Researcher: What is the target, and where does the binder sit?

Modeller: It is translation initiation factor IF-3 from Planctomycetota, possibly just a portion of the protein. The site is a mostly helical surface that mixes charged and hydrophobic side chains.

Researcher: The target sequence is MSEQTKYRVIDRPGPGEVRLIDEEGQQVGVLGRSEALDLATDRDLDLVELNPNTDPPLCKLMDYGKFKYDQSKNAKQTQKVRKVKEVKLRPKTEKHDFDVKLKRARKFIEEGHKVLVTMVYRGREQRHPEIGREVLLRFFEEMEDLAKMEREPLQEARNRMAMVLAKKK

The starting nanobody is QVQLVETGGGLVQPGGSLKLSCAASGSTSSIISMGWYRQAPGKQRELVATMTRGGVTYSEDSVKGRFTISRDNAKNTVYLQMNSLKPEDTAVYYCNAGLRGSGGDRYWGQGTQVTVSS

A model of the two together, with the target as the first chain:
């Protein structure tokens, strides 16, 4: 929903000029605002302001109702099923493996998935859960630019600690 | 390259308070977290508290409610307010920083001694 584009429709004559693109994508040129609106009316289209920050503002002829409909339809069709992806670490994860796992987790977040980051302990490692917790915290630090901690590191079993990361809004 | 300088350690009686400071200098724009570890004689270094660039904090259970990590971004300084100090808190306290792209490695200051004794 945050990616839905909204433009202003110019529906009244007035002073000033616009840079106009026609309904087929061809540049018409710079026209008076009223002249551009007359063209839109003659073609049964809307005069839509694509970029108000240019001088003159960039405008296009289009059926804005159809544009909104198509935009809404495309958003629904491109929605993907969000999943929880798991990335596993060890208390003594080496730098290279840490970076590989980090790249995978970042990709999952960029794709809109949540990431379950799981610390797996073996044998004597179970006696020192704080070591794995530190690795999980460092993992989140590297991801904070694009993810939030939805759930803090939590010991889920004697041999497992996990946290959940989600995309920032 | 980042340099970290700790200050504020000292001798204090049980129940007392201290505030540690850690000033970072050098390439500080790459810092993504800062925090505090401590090491008591004969023990391994342990995490005390940490804060990410975005302000997310973590504190070890043994110090929750007594120690508070905070920062002053204008001074590139992180603080550890230590209240209700106990003899068990006696240790060398180290500031640390995590840098972007360091593979999880941390950078360390030289440490400041905190001694809690009557």
């Amino acid at each position: 929903m945050s990616e839905q584009t909204k433009y202003r429709v110019i529906d009244r004559p007035g002073p000033g000029e616009v840079r106009l693109i026609d309904e087929e994508g061809q540049q018409v040129g710079v026209l008076g605002r009223s002249e551009a609106l007359d063209l839109a009316t003659d073609r049964d289209l809307d005069l839509v302001e694509l970029n108000p920050n240019t001088d003159p503002p960039l405008c296009k002829l289009m059926d804005y109702g159809k544009f909104k409909y198509d935009q809404s339809k495309n958003a629904k069709q491109t929605q993907k099923v969000r999943k929880v992806k798991e990335v596993k670490l060890r208390p003594k994860t080496e730098k290279h493996d840490f970076d590989v796992k980090l790249k995978r987790a970042r990709k999952f977040i960029e794709e809109g998935h949540k990431v379950l980051v799981t610390m797996v302990y073996r044998g004597r490692e179970q006696r020192h859960p704080e070591i794995g917790r530190e690795v999980l915290l460092r993992f989140f630090e590297e991801m904070e630019d694009l993810a939030k901690m939805e759930r803090e590191p939590l010991q889920e079993a004697r041999n497992r600690m996990a946290m959940v990361l989600a995309k920032k809004k | 390259q980042v340099q970290l300088v700790e200050t504020g350690g000292g001798l204090v009686q049980p129940g007392g308070s201290l505030k540690l400071s850690c000033a970072a200098s050098g390439s500080t724009s790459s810092i993504i977290s800062m925090g505090w570890y401590r090491q008591a004689p004969g023990k391994q270094r342990e995490l005390v508290a940490t804060m990410t660039r975005g302000g997310v904090t973590y504190s070890e259970d043994s110090v929750k409610g007594r120690f508070t990590i905070s920062r002053d971004n204008a001074k590139n300084t992180v603080y550890l307010q230590m209240n209700s100090l106990k003899p068990e808190d006696t240790a060398v306290y180290y500031c640390n920083a995590g840098l972007r792209g360091s593979g999880g490695d941390r950078y360390w200051g030289q440490g400041t001694q905190v001694t809690v004794s009557s």

Numbering runs sequentially along each chain.

Modeller: All structures and binding effects here are computed rather than measured, so they may be mistaken.

Researcher: The first step is S33F, in CDR1. What happens?

Modeller: It is predicted to be strongly deleterious. The binder's Ser33 hydrogen-bonds to the target's Glu141, whereas the variant has no reliable pose. Phenylalanine probably adds too much bulk, and it lacks the hydroxyl. The starting design remains the incumbent, our best so far.

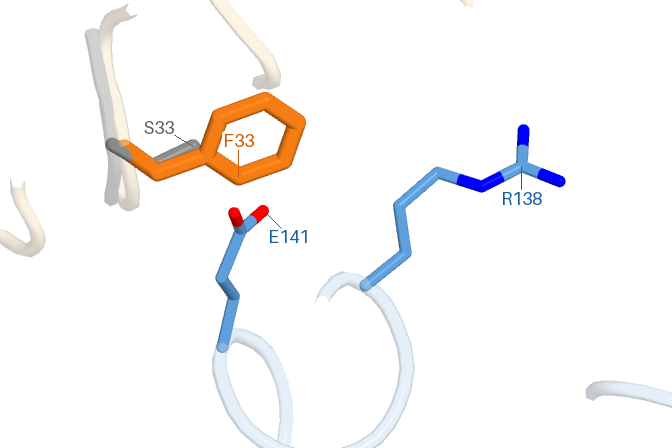
S33F overlaid on the earlier pose near target Arg138 and Glu141, with the old side chain gray, the new orange and target residues blue. Each close-up shows one of several predicted models, with close polar atoms joined by dashes; only those that persist from model to model count as bonds in the text.

Researcher: And I32V, next door?

Modeller: That is predicted to be neutral, so the incumbent stays. Isoleucine rests against the target's Glu141 and Glu142, while the shorter valine reaches only Glu141. The Glu142 contact seems dispensable.

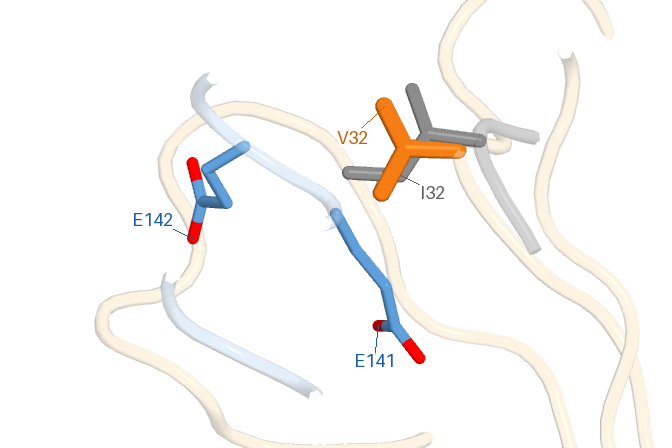
I32V with target Glu141 and Glu142.

Researcher: What about R53V in CDR2 with G104W in CDR3?

Modeller: The pair is predicted to strengthen binding and becomes the incumbent. Position 53 only grazes the target's Glu144, before and after. Position 104 trades a backbone hydrogen bond to the target's Arg138 for packing against its Phe98. Aromatic contact could explain the gain, but neither substitution is isolated.

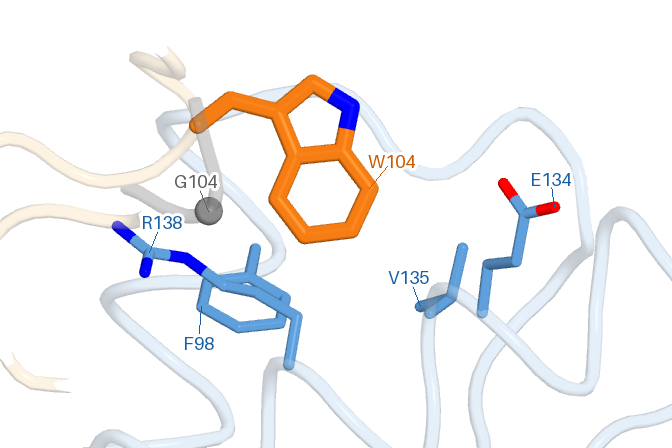
G104W with target Phe98, Glu134, Val135 and Arg138.

Researcher: Next come G103S and R106A, both in CDR3.

Modeller: The modelled interaction gets much weaker, with no dependable pose, and both are dropped. The binder's Gly103 has a backbone hydrogen bond to the target's Arg138. Its Arg106 forms a salt bridge with target Glu141, despite lying near the like-charged Arg138. Losing that bridge or constraining the loop could be responsible.

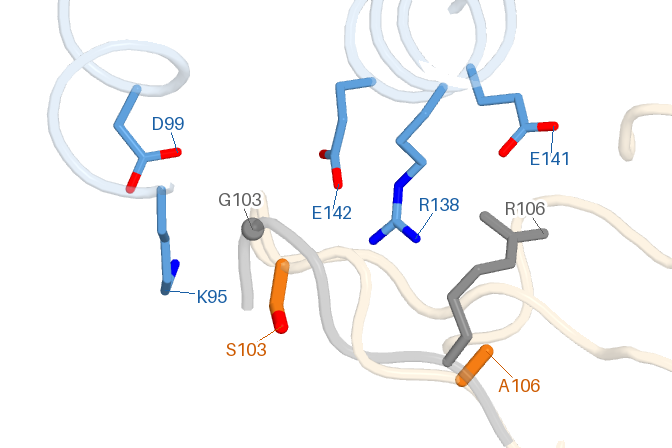
G103S and R106A with target Lys95, Asp99, Arg138, Glu141 and Glu142.

Researcher: How does V53I fare with G98L, in CDR3?

Modeller: It scores far below the incumbent and is discarded. Position 53 still skims the target's Glu144. The binder's Gly98 only brushes target Arg138, whereas leucine presses against Glu141. Hydrophobic bulk may disturb that carboxylate's polar partners, though the contacts alone do not explain the drop.

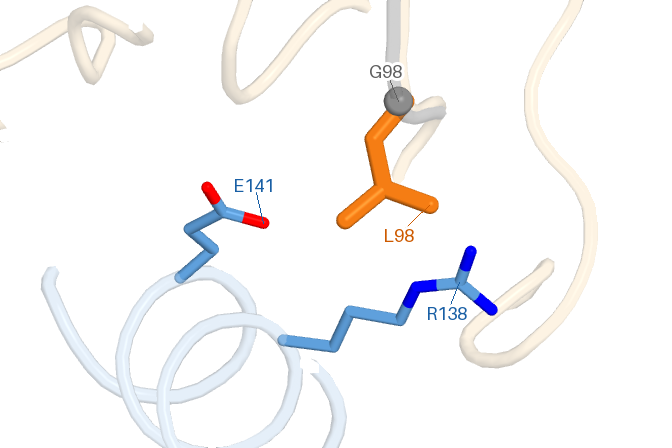
G98L with target Arg138 and Glu141.

Researcher: What does I32T do?

Modeller: Predicted binding is essentially unchanged, so Ile32 stays. Threonine keeps the contact with target Glu141, loses Glu142 and hydrogen-bonds to Arg138. An added hydrogen bond need not help, perhaps because it merely replaces one to water.

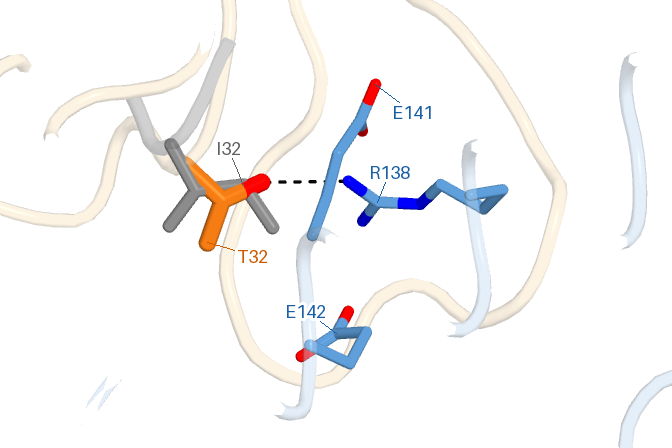
I32T with target Arg138, Glu141 and Glu142.

Researcher: And G98I with G101D, both in CDR3?

Modeller: This is expected to be a far weaker binder, without a trustworthy pose, and the incumbent stands. The binder's Gly98 lies at the edge of target Arg138, and its Gly101 backbone hydrogen-bonds to target Glu142. Aspartate could repel that glutamate, or isoleucine could crowd the loop.

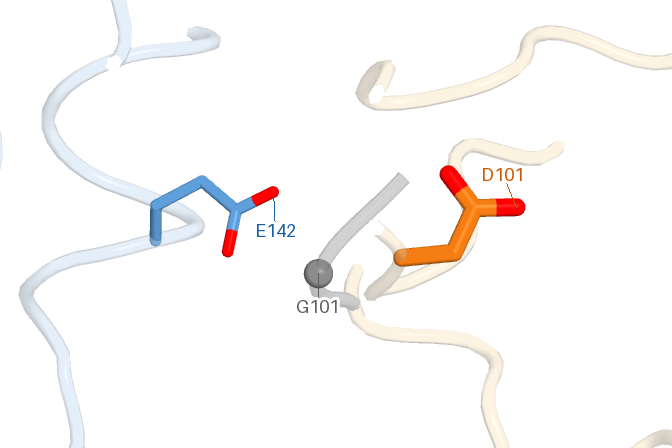
G101D overlaid on the earlier pose near target Glu142.

Researcher: What about V56W, in CDR2?

Modeller: It is predicted to be beneficial and joins the incumbent. Valine contacts only the target's Phe140, while tryptophan also reaches Leu137, Met149 and Glu152. The broad ring probably buries a largely hydrophobic patch that valine leaves exposed. As a lone substitution, it can take the credit.

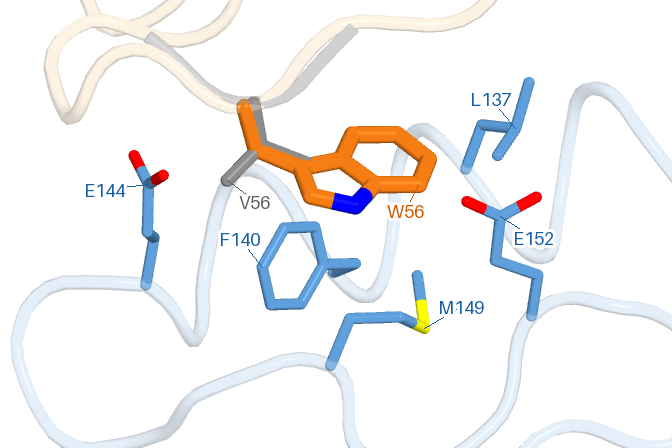
V56W with target Leu137, Phe140, Glu144, Met149 and Glu152.

Researcher: How does G101T do by itself?

Modeller: It is predicted to weaken binding sharply, so glycine stays. Its backbone hydrogen bond to target Glu142 gives way to an uncertain pose. Threonine branches right beside the backbone and may not accommodate the loop shape that bond needs.

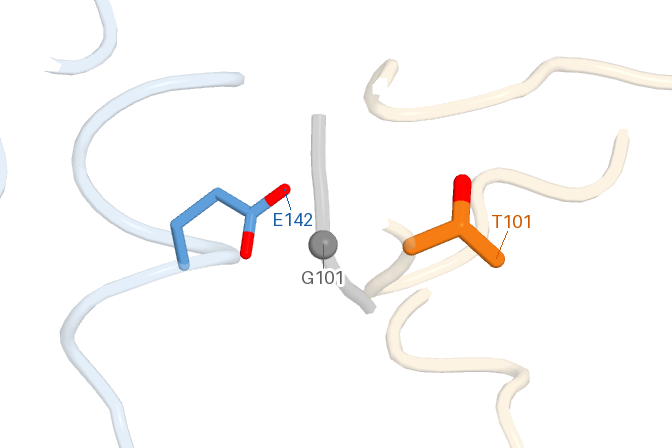
G101T overlaid on the earlier pose near target Glu142.

Researcher: The next step pairs V53P with D105E, in CDR3.

Modeller: It scores far below the incumbent and is set aside. Position 53 stays marginal to target Glu144. The binder's Asp105 has no stable contact, but Glu105 makes a backbone hydrogen bond to target Arg138, and binder Thr50 gains a bond to Glu141. However, the binder's Thr52 loses target Phe140, its Trp56 loses Glu152, and its Arg106 leaves the like-charged Arg138. Proline may distort CDR2, though either substitution could contribute.

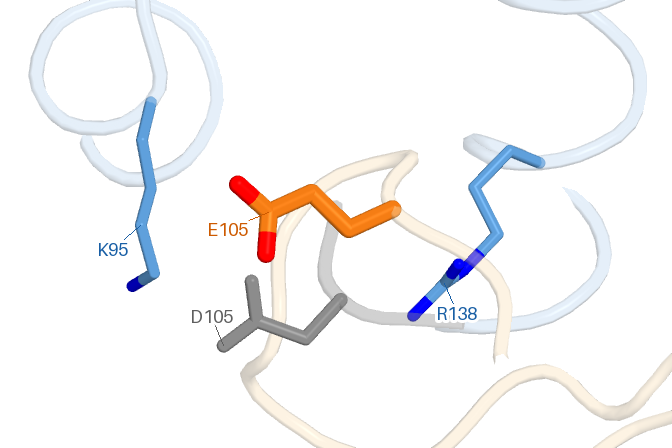
D105E with target Lys95 and Arg138.

Researcher: And V53A with W104N?

Modeller: The modelled interaction gets stronger, making this the incumbent. Alanine, like valine, hardly meets target Glu144. The binder's Trp104 by now spans the target's Thr93, Glu94, Lys95, Phe98 and Val135, while asparagine retains just Phe98 and Val135. Binder Tyr37 gains a hydrogen bond to target Glu134, and the Asp105 backbone gains one to Arg138, though binder Glu60 loses its salt bridge to Arg133. A smaller residue may let the loop settle better, but the substitutions share the result.

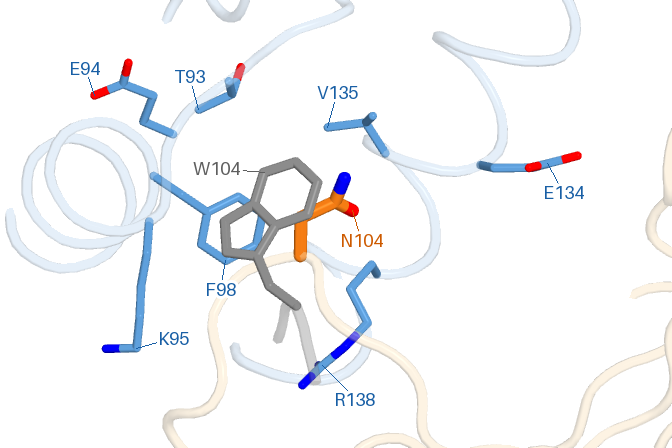
W104N with target Thr93, Glu94, Lys95, Phe98, Glu134, Val135 and Arg138.

Researcher: What follows from I32D with G103L?

Modeller: The combination is predicted to be highly deleterious, with no convincing pose, and is not kept. Aspartate puts negative charge where isoleucine meets the target's Glu141 and Glu142. Leucine adds bulk where the glycine backbone bonds to target Arg138. Repulsion and crowding are both plausible.

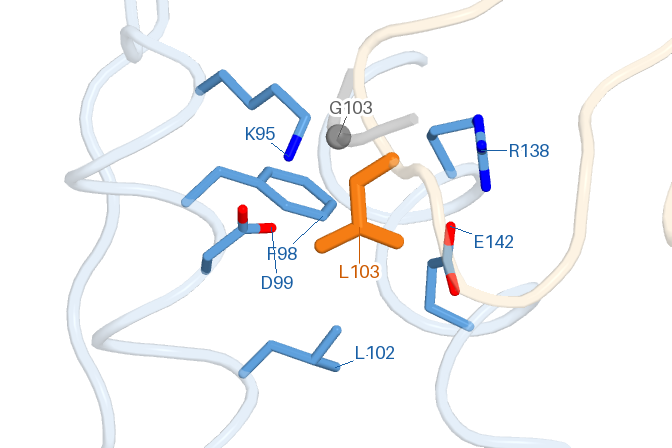
G103L overlaid on the earlier pose near target Lys95, Phe98, Asp99, Leu102, Arg138 and Glu142.

Researcher: How about S33K with Y58F, in CDR2?

Modeller: Expect a much weaker binder: the model finds no secure pose, and the incumbent holds. Lysine complements the charge of target Glu141 but may be too long to replace serine's hydrogen bond. The binder's Tyr58 lies against target Arg133 and Leu137, and phenylalanine removes its hydroxyl. The phenylalanine result at 33 makes me suspect lysine, without proving it.

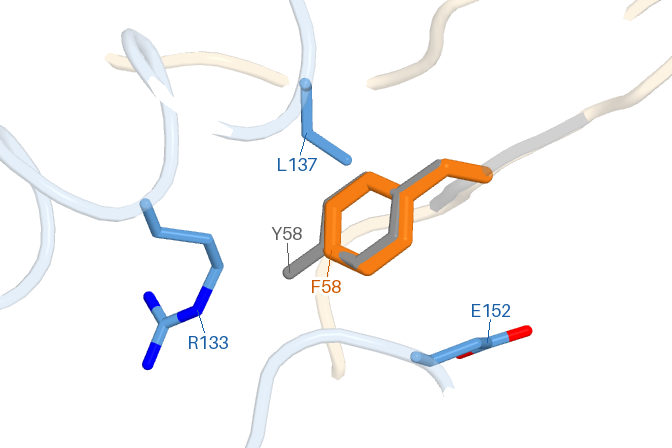
Y58F overlaid on the earlier pose near target Arg133, Leu137 and Glu152.

Researcher: And W56T?

Modeller: Predicted binding weakens greatly and the pose becomes unreliable, so tryptophan remains. Threonine is small and polar, and presumably cannot cover the target's Leu137, Phe140, Met149 and Glu152 as the ring does.

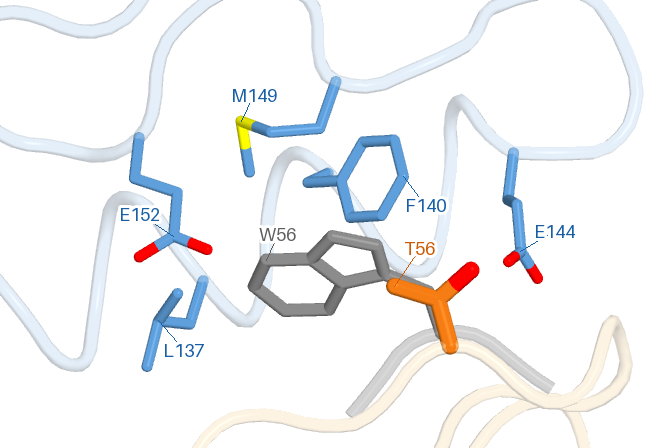
W56T overlaid on the earlier pose near target Leu137, Phe140, Glu144, Met149 and Glu152.

Researcher: What about G101N with N104L?

Modeller: Together they are predicted to be neutral, leaving the incumbent in place. Asn101 preserves glycine's backbone hydrogen bonds to target Lys95 and Glu142, perhaps because asparagine readily adopts glycine-like conformations. Leu104 adds target Thr93 and Arg138 to the Phe98 and Val135 contacts, but binder Leu47 loses its packing against Glu134, and Arg106 its packing against Arg138. These shifts may cancel.

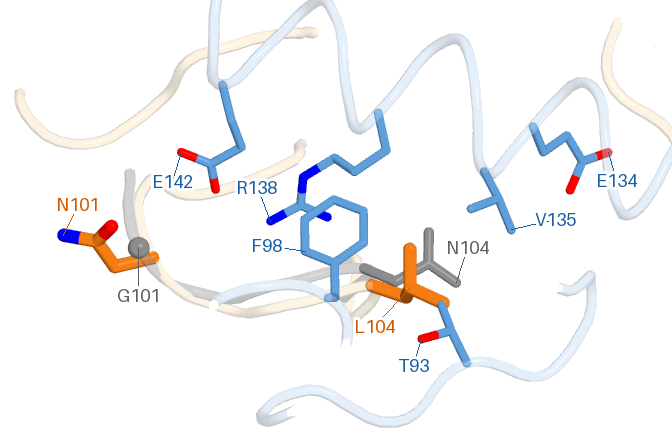
N104L and G101N with target Thr93, Phe98, Glu134, Val135, Arg138 and Glu142.

Researcher: Which design comes out best?

Modeller: The one carrying R53A, V56W and G104N relative to the start. It is expected to be a far stronger binder, and its modelled interface is confident.

Its sequence is QVQLVETGGGLVQPGGSLKLSCAASGSTSSIISMGWYRQAPGKQRELVATMTAGGWTYSEDSVKGRFTISRDNAKNTVYLQMNSLKPEDTAVYYCNAGLRGSGNDRYWGQGTQVTVSS

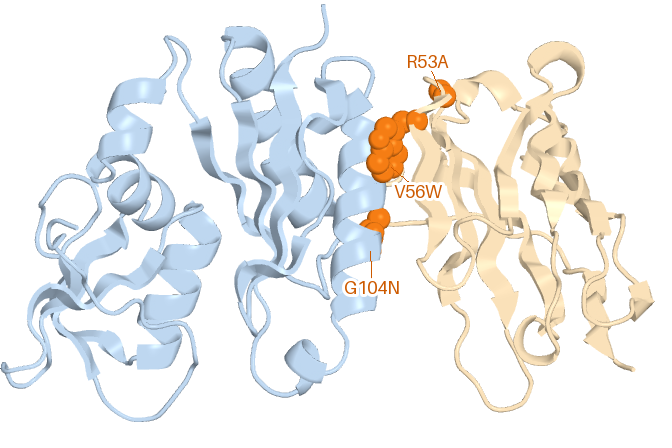
The final complex, with the target pale blue, the binder pale orange and side chains differing from the start as orange spheres.

Researcher: So what does this target want from a binder?

Modeller: The predictions favor a large aromatic at binder position 56, covering the target's Leu137, Phe140 and Met149, with Tyr58 alongside. They favor polar partners for the target's acidic residues: Ser33 and Arg106 for Glu141, Thr52 and the Gly54 backbone for Glu144, Tyr37 for Glu134, and Arg100 for Glu142 and Asp145. Several of these are supported by contacts alone.

In CDR3, they favor a backbone able to hydrogen-bond to target Lys95, Arg138 and Glu142, with glycine or possibly asparagine at 101. Position 104 accepts varied side chains against target Phe98, position 32 tolerates valine or threonine, and alanine suffices at 53.

They argue against bulk at 33, threonine at 56 or 101, and, from paired substitutions only, replacing the binder's Gly98, Gly103 or Arg106, proline at 53, and aspartate facing the target's glutamates.